Student: The target is a DUF2591 domain-containing protein from Betaproteobacteria: MKVSELKDELLDYWVAKANGVIEVHVVDAHCLVDHMPWKPSINWSQGGPIIEREGINLGHSLEAGSENCVAYMRSGRNRQKGLTPLVAAMRCYVDFKFGEEVSD

The starting binder is a nanobody: QVQLAESGGGLVQPGGSLRLSCSASGGKKEPDIMGWYRQAPGKQRELVASIFIKRPGITNYADSVKGRFTISRDNVEKRVYLEMNNLKPEDTAVYYCNALVSRKNYWGQGTQVTVSS

This is the structural model for those sequences.
Amino acid sequence: MKVSELKDELLDYWVAKANGVIEVHVVDAHCLVDHMPWKPSINWSQGGPIIEREGINLGHSLEAGSENCVAYMRSGRNRQKGLTPLVAAMRCYVDFKFGEEVSD
Amino acid sequence: QVQLAESGGGLVQPGGSLRLSCSASGGKKEPDIMGWYRQAPGKQRELVASIFIKRPGITNYADSVKGRFTISRDNVEKRVYLEMNNLKPEDTAVYYCNALVSRKNYWGQGTQVTVSS
Repeated sequence: MKVSELKDELLDYWVAKANGVIEVHVVDAHCLVDHMPWKPSINWSQGGPIIEREGINLGHSLEAGSENCVAYMRSGRNRQKGLTPLVAAMRCYVDFKFGEEVSD
Repeated sequence: QVQLAESGGGLVQPGGSLRLSCSASGGKKEPDIMGWYRQAPGKQRELVASIFIKRPGITNYADSVKGRFTISRDNVEKRVYLEMNNLKPEDTAVYYCNALVSRKNYWGQGTQVTVSS
């Protein structure tokens, strides 16, 4: 599956794996990490620390399209888009760790 | 069906070194993560080291092994290695190879590492 297509609990799952989390539980289309809901793709309190720690750049694309939020690493690599800054940033982080595709 | 086979365990004196090897077979897809876990008697299985297969050089280590252990992968074969240096009695455990493929974890049978005088 392409990282650019990850969303919702699948995106959140791979973000947890990028963090090195061993046990990620998916229940009713939600992720649980340490018995807590894990939603870094929509929850700034969870996604924001990742953006800060990893130095992820956020911006907007000048290109036409529905996914206008852009994220990339300080190197300019791992460029990803999303409907929101968090989605773009979390896809960028997953791309940084796993490349443009995951084995899903 | 991915199958993992470990080798390289054994008995070694404190301060010694061992190299573990894990080979993967039977899968169509490249693993996303491979790594090594260990379990000592009466303890929970714990992560020792992991490597992101598609991003060479991105590795994770347990704090207790940093600077002593090195995980690496073979460029050509589905194989990972764990170089264990300056071994201590507390490193004594069964070491398991792990691979993440299509969000499923696969485990080897384990190889015993014993560090004793």

Where do they meet?

Tutor: On the target's helical residues L10, Y13, W14, K17, A18 and D95 to F98, and loop residues including I22 and G99 to D104. Both chains are numbered sequentially, without an antibody scheme. Every structure and effect here is predicted, with no measured binding data involved.

Student: The binder's E30, in CDR1, grazes target S103. What is your verdict on E30->S: help, hindrance or neither?

Tutor: Neither, in the prediction. Serine also just brushes S103, so this charge probably matters little. We keep the starting design.

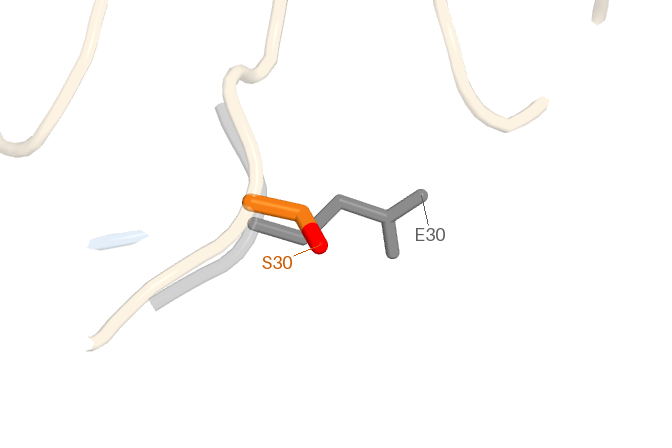
E30->S, with no target residue near enough to draw; close-ups show old side chains in gray, new ones in orange and target residues in blue. Only one of the repeated predictions is pictured each time, with dashes for its possible hydrogen bonds; only those that persist from model to model count as bonds in the text.

Student: In CDR2, R55 forms a salt bridge with target D95, hydrogen-bonds to the D95 and F96 backbones, and lies against F96 and K97. Does R55->S weaken binding?

Tutor: Yes, it is predicted to be much weaker, with no reliable pose. Serine presumably lacks the reach and charge for those bonds.

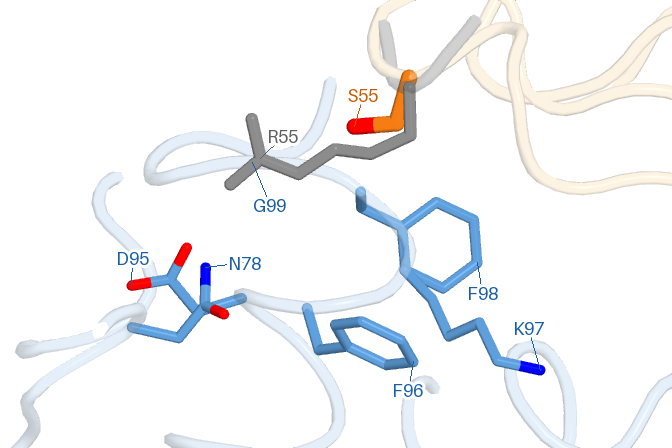
R55->S, overlaid on the earlier pose, near target D95, F96 and K97.

Student: Binder F52, in CDR2, rests on target A18, K97 and F98. Binder R103, in CDR3, lies along target L10, Y13 and W14 and pairs with D104. What happens with F52->D, R55->F and R103->L together?

Tutor: Predicted binding falls sharply, and the placement becomes uncertain. Both arginine charges go and an acid enters a greasy spot, but we cannot apportion the blame.

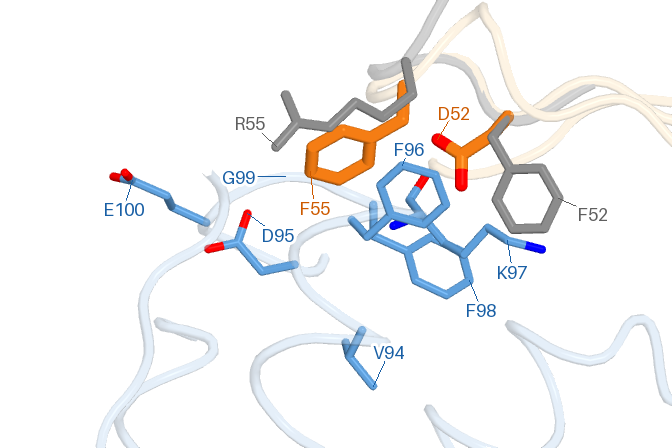
R55->F and F52->D, overlaid on the earlier pose, near target D95 to F98.

Student: How does R55->K alter the interaction, given that arginine's bonds to target D95 and F96?

Tutor: It is greatly diminished in the model, without a dependable pose. Charge alone seems insufficient: arginine's flat guanidinium can donate hydrogen bonds over a wider span than lysine's amine.

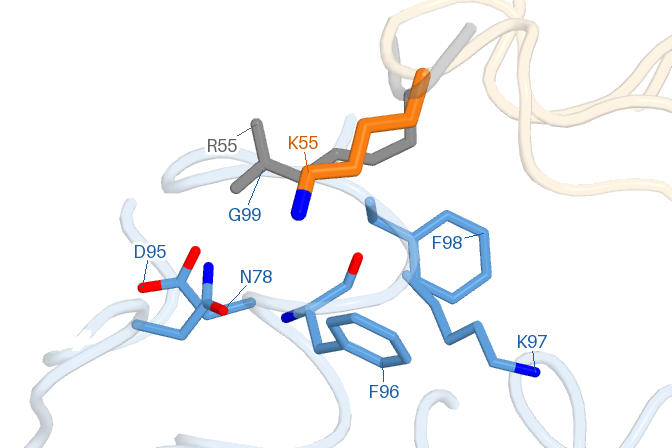
R55->K, overlaid on the earlier pose, near target D95, F96 and K97.

Student: In CDR1, K29 touches target S103, while D32 sits against W14 and F98 and hydrogen-bonds to S103. Do K29->R, D32->E and the binder's R103->H together help or hinder?

Tutor: They are a large predicted hindrance, leaving the docking unsettled. Glutamate may be too long, or histidine too short to reach target D104; this design cannot separate the causes.

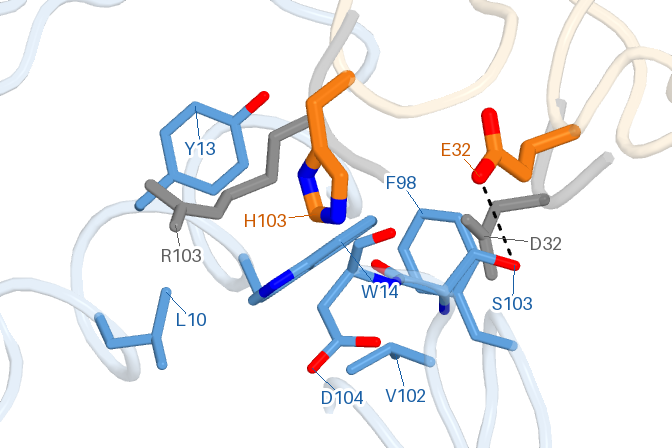
R103->H and D32->E near target Y13, W14, F98, S103 and D104.

Student: The binder's S102, in CDR3, hydrogen-bonds to target S103. Does combining S102->H with D32->K and R55->T make a weaker binder?

Tutor: Yes, far weaker by prediction, with no trustworthy pose. Losing R55 could be enough, so we learn little about the other changes.

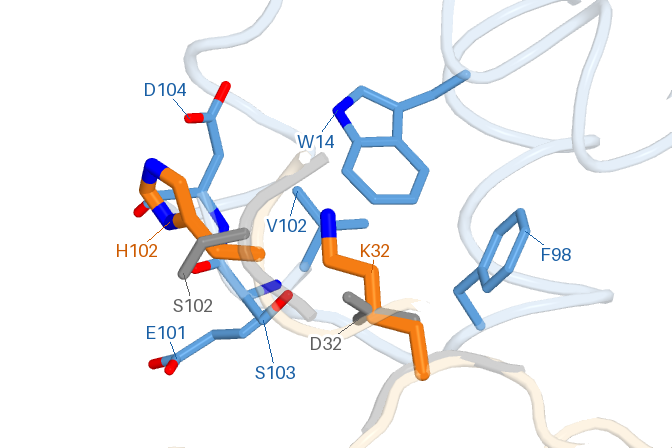
D32->K and S102->H, overlaid on the earlier pose, near target W14, F98 and S103.

Student: What happens if we go with D32->G alone, at that position beside target W14, F98 and S103?

Tutor: Modelled binding gets much weaker, and no clear arrangement emerges. Glycine has no side chain to pack or bond with, and may loosen the loop.

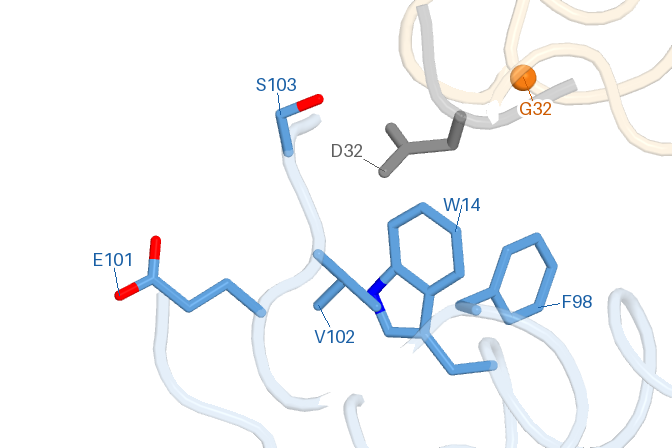
D32->G near target W14, F98 and S103.

Student: In CDR3, L100 packs against target W14 and K17. How does L100->K alter the interaction?

Tutor: The computed interaction is severely diminished and the pose doubtful. Lysine likely gives up hydrophobic packing while bringing a like charge near K17.

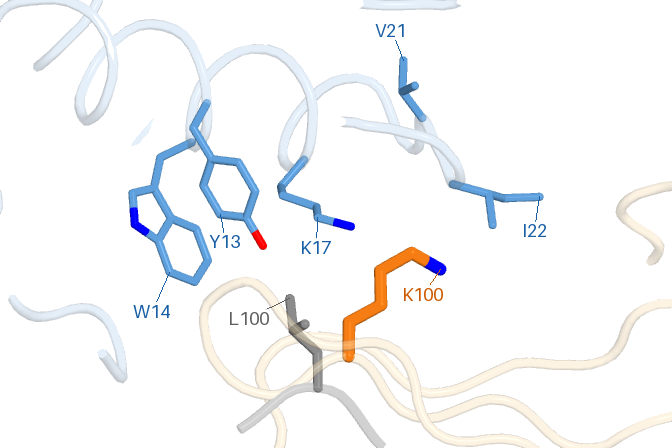
L100->K near target W14, K17 and I22.

Student: Back at the aspartate against target W14 and F98, what is your verdict on D32->Y?

Tutor: A major hindrance, the model says, and it cannot place the binder with confidence. Despite the aromatic neighbors, there may be no room for a ring.

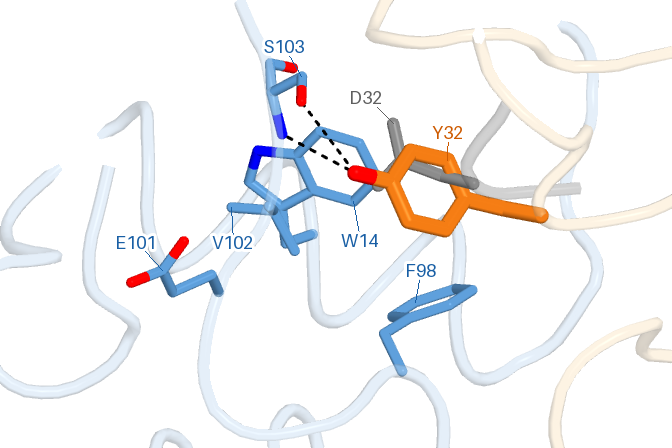
D32->Y near target W14, F98 and S103.

Student: Binder V101, in CDR3, only skims target S103. Does V101->I, with F52->L and S102->Y, weaken binding?

Tutor: Yes, greatly, in the prediction, and the pose is unresolved. Less coverage of target F98 or crowding near S103 could be responsible, but no change is isolated.

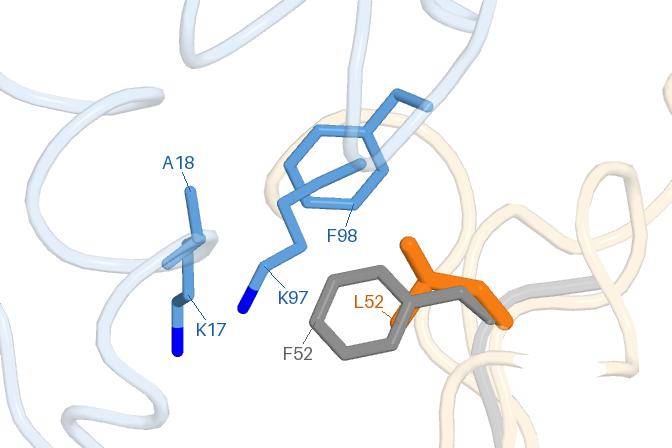
F52->L, overlaid on the earlier pose, near target A18, K97 and F98.

Student: What happens with D32->N, again at the contact with target W14, F98 and S103?

Tutor: Predicted binding improves, making this the best design so far. Asparagine keeps the packing and the bond to the S103 backbone, though the bond to its side chain goes. Binder S102 also loses a bond to S103, while binder N105 and W107 gain contact with target I22. Since glycine and tyrosine both fare badly, the position seems to want aspartate's shape, with a neutral amide perhaps easier to bury beside aromatic rings.

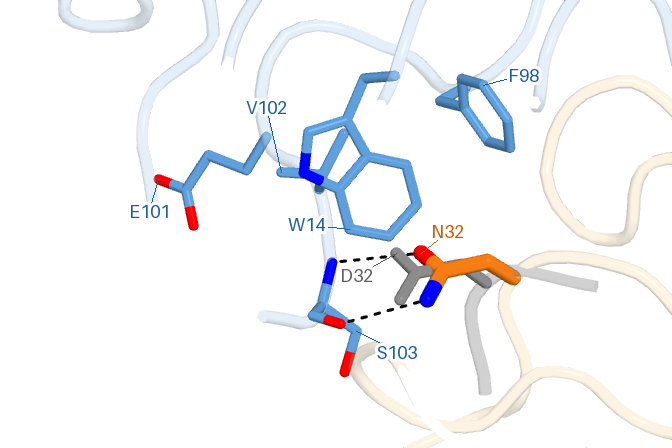
D32->N near target W14, F98 and S103.

Student: With N32 carried forward, binder N98 grazes target I22, L100 rests on W14 and K17, and binder S102 touches D104 and shares a backbone bond with S103. How do N98->G, L100->I and S102->G together alter the interaction?

Tutor: It is expected to be much diminished. I100 contacts target K17 and I22 but leaves W14, and both glycines make only glancing contact. Binder Y37 gains backbone bonds around I22, but N32 loses its hold on target F98 and S103. A more flexible CDR3 may let the binder shift, though no single change can be blamed.

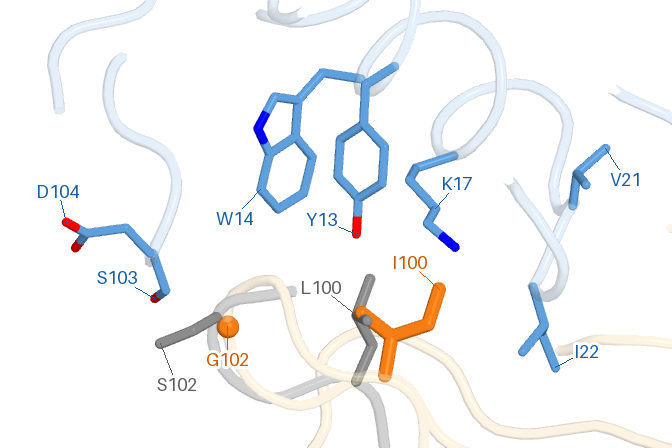
L100->I and S102->G near target W14, K17, I22, S103 and D104.

Student: Is the binder's S102->Y alone, beside target S103 and D104, a help or a hindrance?

Tutor: A large hindrance in the prediction, with no convincing pose. Tyrosine probably crowds the target's tail where serine fits.

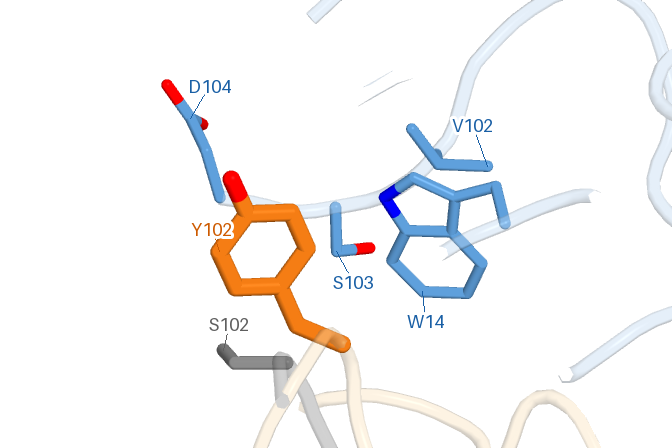
S102->Y near target W14, S103 and D104.

Student: Does F52->I, replacing the ring against target A18, K97 and F98, weaken binding?

Tutor: Yes, the modelled loss is large and the placement unreliable. Being hydrophobic seems insufficient; branched isoleucine probably cannot cover what a flat ring does.

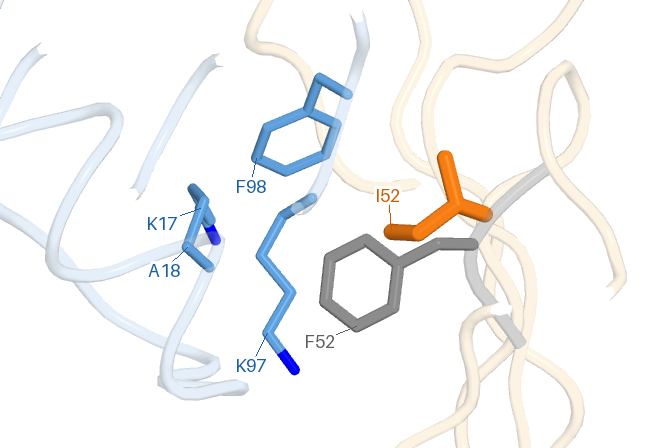
F52->I near target A18, K97 and F98.

Student: I33 in CDR1 packs on target K17 and F98, I58 in CDR2 on F96 and K97, and N105 in CDR3 touches I22 and bonds to its backbone. What happens with I33->Q, I58->N and N105->D?

Tutor: Predicted binding improves greatly, and this becomes the best design so far. D105 forms a salt bridge with target K17, N58 hydrogen-bonds to the F96 backbone, and Q33 makes only light contact. In the framework, Y37 gains a bond to the target's G20 backbone and R45 meets I22. Binder R55 now touches G99 but loses its bond to F96, and binder S102 loses its backbone bond to S103. The new polar pairings plausibly help, but the credit belongs to the set.

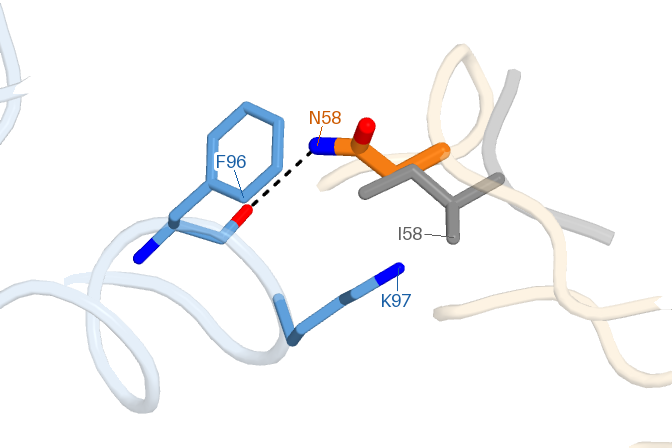
I58->N near target F96 and K97.

Student: With those changes kept, binder R103 lies on target L10, Y13 and W14, bonds through its backbone to Y13, and pairs with D104. How does R103->F alter the interaction?

Tutor: The predicted interaction is diminished. Phenylalanine retains the packing and the backbone bond, and touches D104, but cannot form the salt bridge. That is the likely cost, so arginine stays.

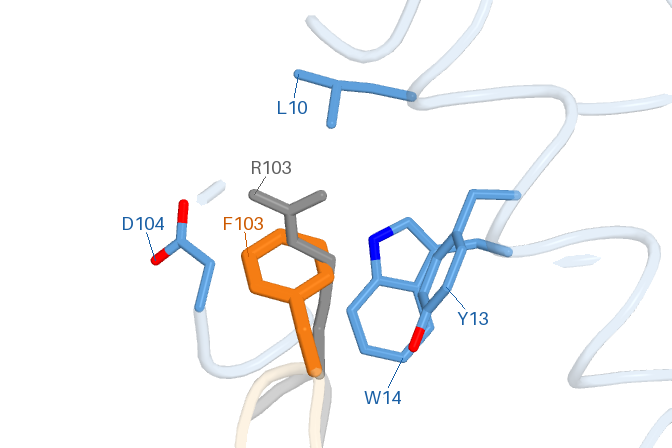
R103->F near target L10, Y13, W14 and D104.

Student: Which design is best overall?

Tutor: The one carrying D32->N, I33->Q, I58->N and N105->D, which has a confidently modelled interface and is predicted to bind far better than the start: QVQLAESGGGLVQPGGSLRLSCSASGGKKEPNQMGWYRQAPGKQRELVASIFIKRPGNTNYADSVKGRFTISRDNVEKRVYLEMNNLKPEDTAVYYCNALVSRKDYWGQGTQVTVSS

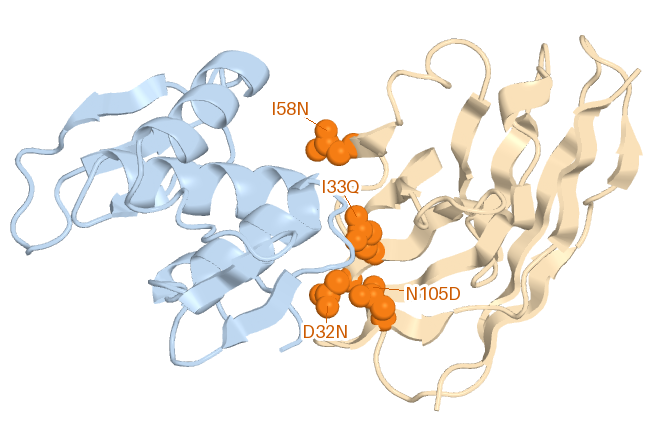
The final complex, with the target pale blue, the binder pale orange and changed side chains as orange spheres.

Student: So what does this target want from a binder?

Tutor: The predictions favor close packing on target W14 and F98, surrounded by matched charges. On the binder, that means a flat ring at 52, leucine at 100, a compact neutral amide at 32 and a small residue like serine at 102. They favor arginine at 55 for target D95, and at 103 for target D104. Binder Q33, N58 and D105 are favored as a group, adding a bond to the target's F96 backbone and a partner for K17.

They disfavor bulky rings at binder positions 32 and 102, glycine at 32, lysine at 100, and even conservative-looking swaps such as R55->K and F52->I.